The target, a secreted protein or possibly a single domain of it, had this sequence: MTCRLAKWRVRLHVERTRHVDCSAPDPSGALDDAYEYDIYRFVDGERCLIARSYIDTPREAHFLSMEIAGKSRLLKDADLLDPLWLFAQAQLRREGKLQLCWLSGRDNGYEPVPADSTSLE

The starting binder was an antibody Fv: VH: EVQLVQSGAEVKKPGSSVKVSCKASGYTLSDYGISWVRQAPGQGLEWMGVIDLSFGIINYAQKFQGRVTITADESTSTAYMELSSLRSEDTAVYYCARILYSSLYDLGYWGQGTLVTVSS VL: NFMLTQPHSVSESPGKTVTISCTRSSGKIERLGAQWYQQRPGSAPTTVIYEDSFRPSGVPDRFSGSIDSSSNSASLTISGLKTEDEADYYCQSVDRNTIELVFGGGTKLTVL

Predicted starting complex, target first:
């Protein structure tokens, strides 16, 4: 891959933001644990795939939702066929996020991302 | 403006092959997948396969596996569909269609169609 | 594999509303999605709905799409019918296992 491919890659990009969530204090006034994590937005025009990686589990990332034209929806099985999904996996793996799961909307929540649904080579 | 312009109508004999071209303009060919869809006279739409050069994806409908070849040439901004061992039931209008965004299943921009007639 | 079943034809008067159904025989349509295409006679198809309910740029907002999980179906609704809406309409979804696109049989809309 060279700089000569930058035009088609401008259509696809990643935005990363750092977040900290703190639990509401319980009646005793004590705070529960704070959670620090990165949110990844994998963008292709009006489509955006959302993932999260907690700082204390740096090898993990979870795909959470799809955003289309500014509206969020849950992930569905057809999203595994989306080239944006393949792009997102590649970017996360380059950062060492090798344990990938997705929020499938089924009873048990997260499922492992299939290892090789499509190659990016 | 995105446009897909296909090659002209063809008349073929049974057993021969046809190669339909689809020239893309208004965007870079490798940035979006191209599907091929056919429609026999008076019938519905039938998906044949897809190519997406940027992701290295080529996938064919099982019905056409072994008879169809889909290719693309970035230097001429042209996609091709070749169908071999033609029979009379292959008489149809053949369309190329670009995907809308990154999804391979959302077709967005359609070519004008190419009539292929297979007769002896 | 699966099938998408549409009524063969529907008709309605100008200014009225029509709904075209598309029932998926296996696999949950809300997990696999639905798209809709319009084809006027002698013309190439055009996309009117993608991702169940979204309209490509240039498609009027009187075209809307929806999913009904309980009947495993998608619907295309066209309000304020115009004579130019007279066309064949195809739904489409994806086969999760073979990654093939499958079209419904089509519905001829007549605007009387």
């Amino acid at each position: 891959m060279t700089c000569r491919l930058a035009k088609w890659r401008v259509r696809l990009h990643v935005e990363r933001t750092r977040h900290v969530d703190c639990s509401a204090p319980d009646p005793s006034g004590a705070l529960d644990d704070a959670y620090e994590y990165d949110i990844y937005r994998f963008v292709d025009g009006e489509r955006c795939l959302i993932a999260r990686s907690y700082i204390d589990t740096p090898r993990e990332a979870h795909f959470l939702s799809m955003e289309i034209a500014g509206k969020s929806r849950l992930l569905k099985d057809a999203d595994l066929l989306d080239p944006l999904w393949l792009f997102a996996q590649a970017q996360l793996r380059r950062e060492g996020k090798l344990q990938l799961c997705w929020l499938s909307g089924r009873d048990n929540g997260y499922e492992p991302v299939p290892a090789d649904s499509t190659s990016l080579e | 403006e995105v446009q897909l312009v296909q090659s002209g109508a063809e008349v073929k004999k049974p057993g021969s092959s046809v190669k339909v071209s689809c020239k893309a303009s208004g965007y870079t060919l490798s940035d979006y997948g191209i599907s091929w869809v056919r429609q026999a006279p008076g019938q519905g739409l039938e998906w044949m396969g897809v190519i997406d050069l940027s992701f290295g994806i080529i996938n064919y409908a099982q019905k056409f596996q072994g008879r169809v070849t889909i290719t693309a040439d970035e230097s001429t901004s042209t996609a091709y569909m070749e169908l071999s061992s033609l029979r009379s039931e292959d008489t149809a209008v053949y369309y190329c269609a670009r995907i809308l965004y990154s999804s391979l299943y959302d077709l967005g921009y359609w070519g004008q169609g190419t009539l292929v007639t297979v007769s002896s | 594999n699966f099938m998408l079943t549409q009524p063969h034809s529907v008709s309605e008067s100008p200014g009225k509303t029509v709904t075209i159904s598309c029932t998926r025989s296996s696999g949950k349509i809300e997990r696999l999605g639905a798209q809709w295409y319009q084809q006027r006679p002698g013309s190439a198809p055009t996309t009117v709905i993608y991702e169940d309910s979204f309209r490509p740029s240039g498609v009027p907002d009187r075209f809307s799409g929806s999913i009904d999980s309980s009947s495993n179906s998608a619907s295309l609704t066209i309000s304020g019918l115009k004579t130019e809406d007279e066309a064949d309409y195809y739904c489409q979804s994806v086969d999760r296992n073979t990654i093939e696109l499958v079209f419904g049989g089509g519905t001829k809309l007549t605007v009387l």

The site mixed charged and nonpolar patches. The heavy chain's first two loops met the target's Trp8, Arg11, Leu12 and Pro83, while CDR-H3 reached from Asp44, Glu46 and Arg47 across to the stretch between Ala78 and Pro83. The light chain covered Ile68, Arg73, Lys76, Asp77 and Leu81.

Binder residues carry H: or L: for the heavy or light chain, and target residues have no prefix. Numbering is sequential along each chain and follows no antibody scheme. All structures and outcomes were predicted computationally, not measured by experiment. Each round was built on, and compared with, the best design so far, called the parent.

Round 1 tried H:Y32F in CDR-H1, where the tyrosine lay against Arg11. Affinity was expected to stay about the same, and the parent was kept. Phenylalanine rested on Arg11 too, which suggested that the hydroxyl contributed little.

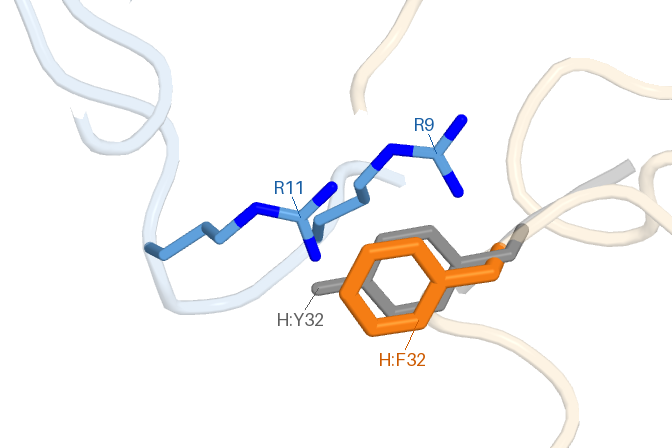
H:Y32F beside Arg9 and Arg11, with the old side chain in gray, the new one in orange and target residues in blue. Only one of the repeated predictions is pictured each time, with dashes for its possible hydrogen bonds; some don't hold up in repeat predictions, and the text doesn't count them.

Round 2 made H:S102V in CDR-H3, replacing a serine that sat against Asp44 and hydrogen-bonded to it and to Asp82. The substitution was expected to reduce affinity and was dropped. Valine made a backbone hydrogen bond to Asp44 and added contact with Pro83 and Leu84, but had no hydroxyl to offer the carboxylates. The extra packing probably could not repay that loss.

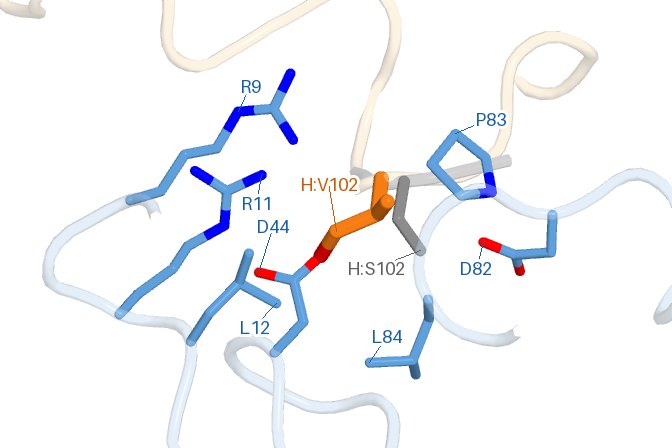
H:S102V among Asp44, Asp82, Pro83 and Leu84.

In round 3, H:S102R changed the same serine, and H:F55T replaced a CDR-H2 ring that rested on Leu12 and Pro83. Together they were expected to reduce affinity greatly, so the parent stood. The variant could not be placed reliably on the target. Losing the ring's hydrophobic surface and crowding the serine's position were both plausible causes, but could not be separated.

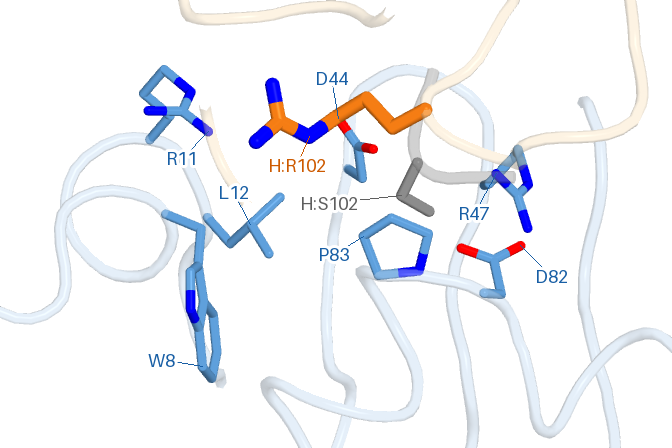
H:S102R with Asp44, Arg47, Asp82 and Pro83.

Round 4 tested L:F54Y in CDR-L2, where phenylalanine lay across Ile68, Ala69 and Lys71. No appreciable change in affinity was expected, and the substitution was not kept. Tyrosine retained only the packing against Lys71, so the exact fit of this ring apparently mattered little.

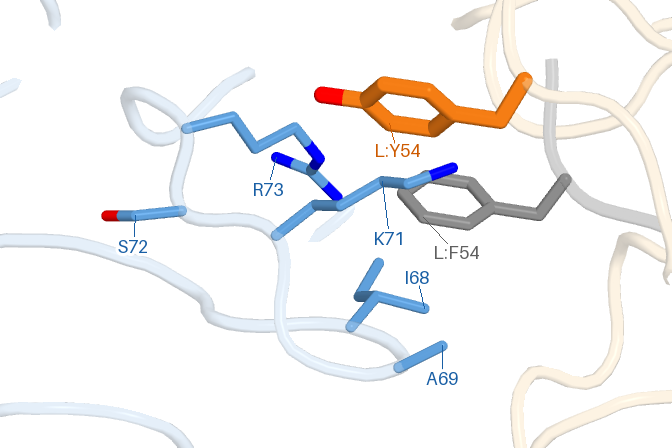
L:F54Y near Ile68, Ala69 and Lys71.

Round 5 combined H:S102E, H:Y105E, L:R31H and L:Y50L. The serine bonded to Asp44 and Asp82, H:Tyr105 contacted Ala78 and Leu81, and the framework residue L:Tyr50 grazed Glu46 and Ile68. In CDR-L1, L:Arg31 lay along Lys76, formed a salt bridge with Asp77 and hydrogen-bonded to the backbone of Asp77, Ala78 and Ser104. A large reduction in affinity was expected, and the set was discarded. No dependable binding mode emerged. A glutamate facing the aspartates and the loss of the arginine's salt bridge were reasonable suspects, though neither was tested alone.

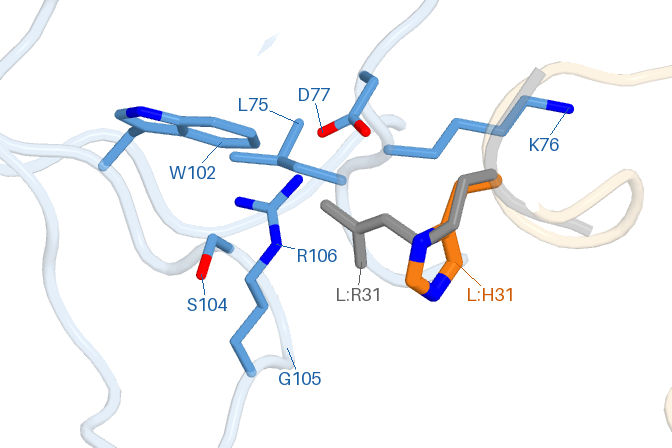
L:R31H laid onto the parent's pose, with Lys76, Asp77, Ser104 and Arg106.

Round 6 introduced L:V94L in CDR-L3, at a valine touching Leu81. This was expected to leave affinity essentially unchanged, and the parent remained. Leucine reached Ala78 as well, so there seemed to be room for a larger aliphatic group but little reward for it.

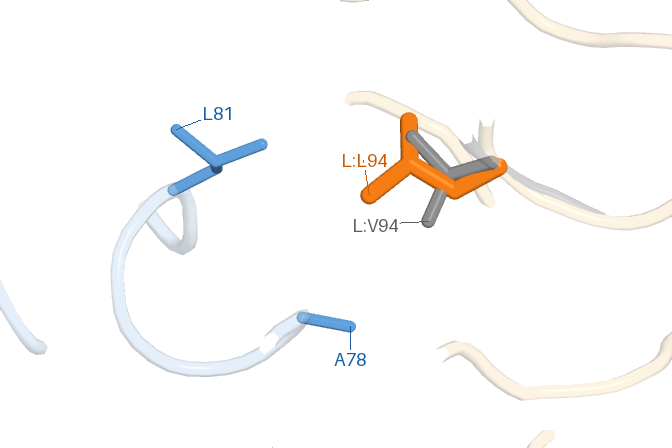
L:V94L next to Ala78 and Leu81.

Round 7 returned to the tyrosine on Arg11 with H:Y32K. Expected affinity was about level with the parent's, and the lysine was not carried forward. It formed a salt bridge with Glu46 but sat near the positive charge of Arg11. Elsewhere, H:Asp31 gained a salt bridge to Arg11 while L:Glu51 lost its bridge to Arg47. These gains and losses may have cancelled.

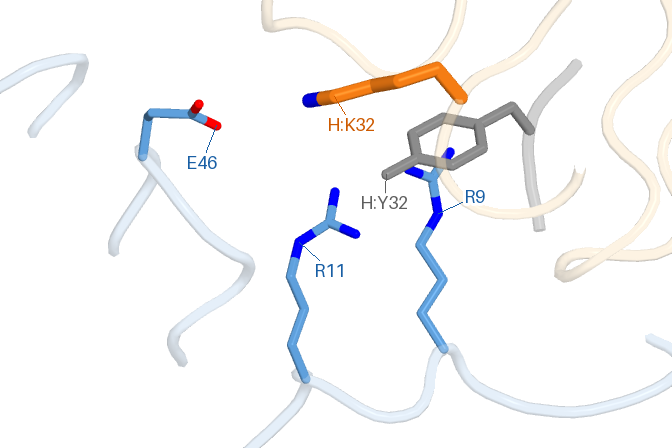
H:Y32K with Arg9, Arg11 and Glu46.

Round 8 paired H:Y32F, at that same Arg11 contact, with H:D106Q, at a CDR-H3 aspartate salt-bridged to Arg47. The pair was expected to enhance affinity, and this variant became the parent. H:Phe32 stayed on Arg11 and H:Gln106 only brushed Arg47, while H:Tyr101 lost its packing against Arg47 and H:Tyr105 its packing against Ala78. Since H:Y32F alone had been neutral, the gain probably involved the glutamine, by itself or in combination. The contacts did not explain it.

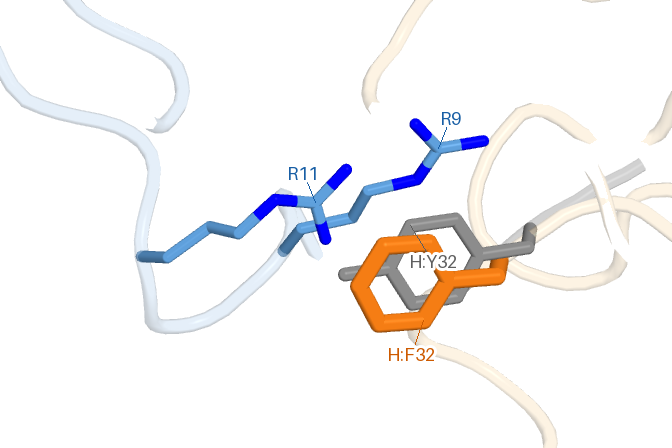
H:Y32F alongside Arg9 and Arg11.

Round 9 brought H:I99G, H:Y105H, the reversion H:Q106D and L:D95A. In CDR-H3, H:Ile99 skimmed Arg9, H:Gln106 skimmed Arg47, and H:Tyr105 leaned on Leu81 and hydrogen-bonded to its backbone. L:Asp95, in CDR-L3, had no lasting target contact. Enhanced affinity was expected, and all four substitutions passed into the parent. The histidine lay against Ala78 and bonded to its backbone, and H:Tyr101 settled back onto Arg47. None of the other three new residues held a contact, not even the restored aspartate. Smaller side chains may have let the loops seat differently, but no single substitution could be credited.

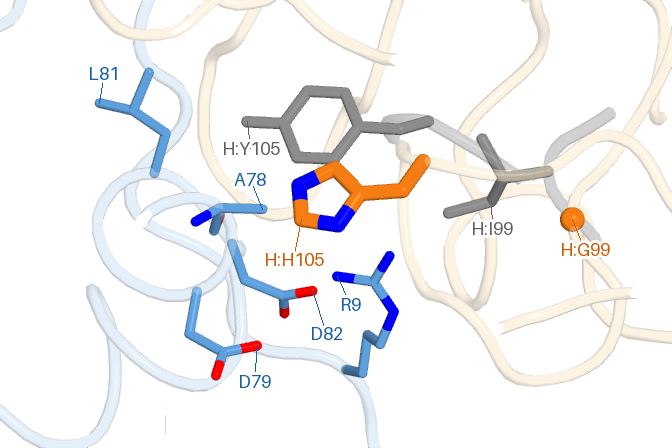
H:Y105H and H:I99G with Arg9, Ala78, Leu81 and Asp82.

Round 10 tried H:I57V, H:I58M, H:S102K and L:G33E. In CDR-H2, H:Ile57 just reached Leu86 and H:Ile58 had no consistent partner. H:Ser102 now touched Arg9 and bonded to Asp44, and L:Gly33 in CDR-L1 grazed Lys76. The combination was expected to reduce affinity sharply and was set aside. The lysine lay against Leu12 and Asp44, with a backbone hydrogen bond to the aspartate but no salt bridge, and the other new residues made slight contact or none. H:Asp31 and H:Asp52 lost their bonds to Arg9, and H:Phe32 came off Arg11. A long cation near those arginines may have unsettled the patch, although the other substitutions could have contributed.

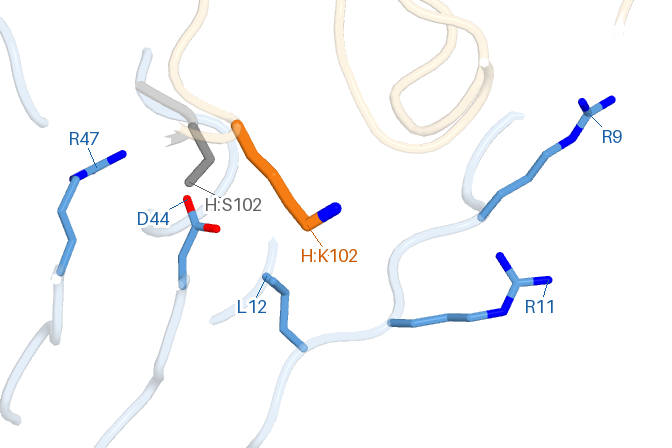
H:S102K amid Arg9, Arg11, Leu12, Asp44 and Arg47.

Round 11 made H:S54W, H:F55Q, H:L104K and L:R31L. H:Ser54 bonded to the backbone of Lys7, H:Phe55 nestled among Trp8, Arg9, Leu12, Pro83 and Phe87, and H:Leu104 touched Pro83. L:Arg31 still held Asp77, Ala78 and Ser104. Expected affinity fell steeply, and nothing was retained. The modelled complex was too uncertain to read contacts from. The set likely mismatched the surface in both directions, putting polar groups on the hydrophobic patch and a hydrocarbon at Asp77.

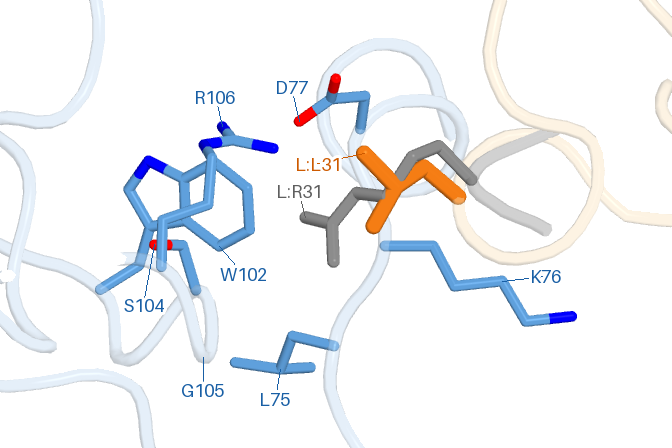
L:R31L with Leu75, Lys76, Asp77 and Ser104.

Round 12 tested L:E100Y in CDR-L3, at a glutamate with no persistent target contact. It was expected to enhance affinity and joined the parent. The tyrosine did not engage the target either. However, L:Arg96 gained a salt bridge to Asp77, H:Tyr101 reached Gly45 and L:Phe54 regained Ala69, while hydrogen bonds from H:Ser54 to Lys7 and from H:Ser103 to Asp82 disappeared. The benefit was presumably indirect, perhaps through loop shape or the removal of a negative charge.

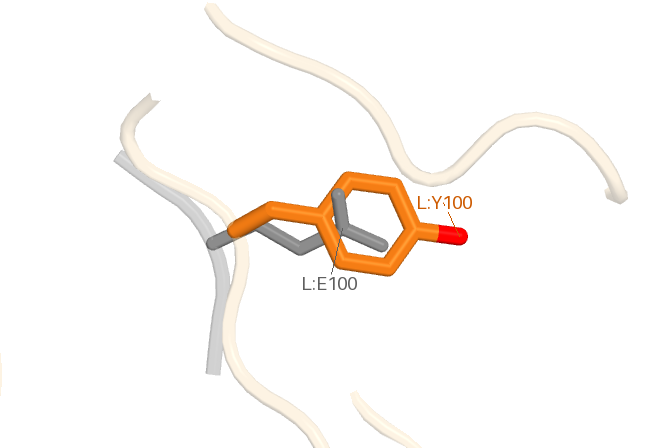
L:E100Y, with no target residue near enough to draw.

In round 13, H:S54L replaced the CDR-H2 serine, which by then rested on Trp8. Little difference in affinity was expected, so the serine stayed. Leucine contacted both Trp8 and Arg9, but the added surface apparently counted for little.

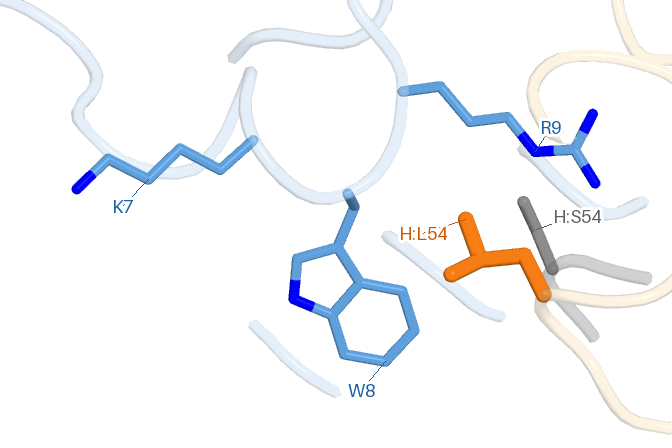
H:S54L beside Lys7, Trp8 and Arg9.

Round 14 combined H:S54Y, H:G56D, H:Y101G and H:S103G. H:Ser54 touched Trp8, H:Gly56 had no regular contact, H:Tyr101 spread over Asp44, Gly45, Glu46 and Arg47, and H:Ser103 lightly met Asp44, Arg47, Asp82 and Pro83. These substitutions were expected to reduce affinity, and the parent was kept. Neither H:Tyr54 nor H:Asp56 held onto the target, H:Gly101 merely brushed Asp44, and H:Gly103 kept the serine's glancing contacts. Losing the H:Tyr101 ring was the likeliest cause, though it was not isolated.

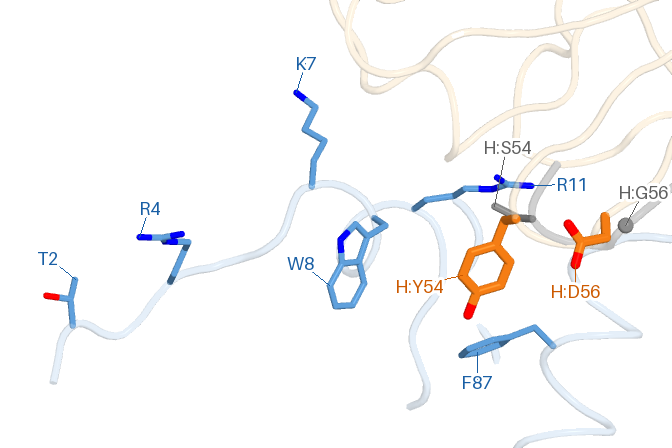
H:S54Y and H:G56D with Arg4, Lys7, Trp8 and Phe87.

Round 15 paired H:H105F, at the histidine on Ala78, with L:T98V, at a CDR-L3 threonine grazing Leu81. Affinity was expected to hold roughly steady, and neither was adopted. Phenylalanine extended over Ala78, Leu81 and Asp82, while valine remained as peripheral as threonine. Broader packing again seemed to add little.

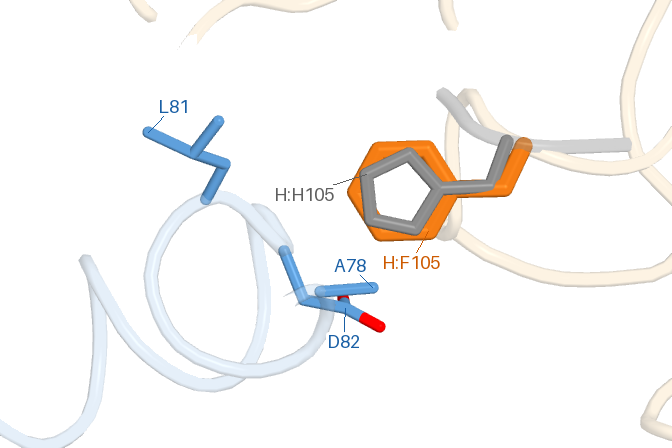
H:H105F against Ala78, Leu81 and Asp82.

The best design was the one from round 12, expected to have far higher affinity than the start, with a confidently modelled interface. It carried H:Y32F, H:I99G, H:Y105H, L:D95A and L:E100Y, with H:Asp106 restored.

Its sequence was: VH: EVQLVQSGAEVKKPGSSVKVSCKASGYTLSDFGISWVRQAPGQGLEWMGVIDLSFGIINYAQKFQGRVTITADESTSTAYMELSSLRSEDTAVYYCARGLYSSLHDLGYWGQGTLVTVSS VL: NFMLTQPHSVSESPGKTVTISCTRSSGKIERLGAQWYQQRPGSAPTTVIYEDSFRPSGVPDRFSGSIDSSSNSASLTISGLKTEDEADYYCQSVARNTIYLVFGGGTKLTVL

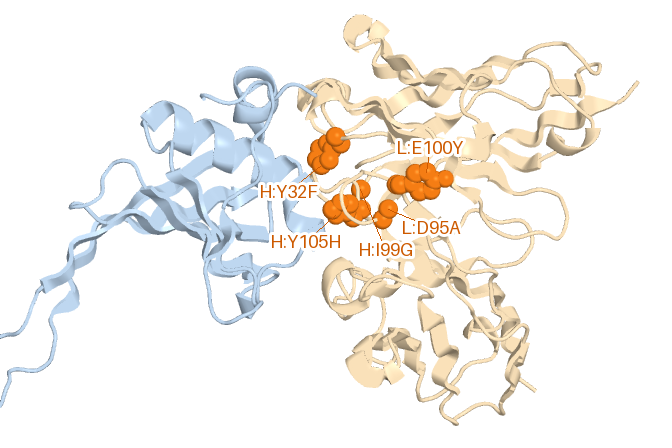
The final complex, with the target in pale blue, the binder in pale orange and side chains that differ from the start as orange spheres.

Against this target, the predictions favored a small hydrogen-bonding side chain at H:Ser102, facing Asp44. Valine there reduced predicted affinity, and every set containing arginine, glutamate or lysine there reduced it greatly. The predictions also favored keeping an aromatic ring at H:Tyr101, hydrophobic groups at H:Phe55 and H:Leu104 around Pro83, and the charge and hydrogen bonds of L:Arg31 at Asp77, although that evidence came from combined substitutions. The acidic L:Glu51 and L:Asp52 met the basic Arg73 and Lys76 patch, and L:Ile99 covered Leu81, but these were never varied.

Positions H:32, H:54, L:54 and L:94 tolerated the single substitutions tried, and H:105 accepted several rings. Extra packing alone did not improve the predictions, and every round that brought a gain included a new residue with little or no target contact. The calculations therefore favored adjusting the surroundings of the interface, while avoiding bulk or charge at H:102, polar groups on the Pro83 patch, and the loss of H:Tyr101 or L:Arg31.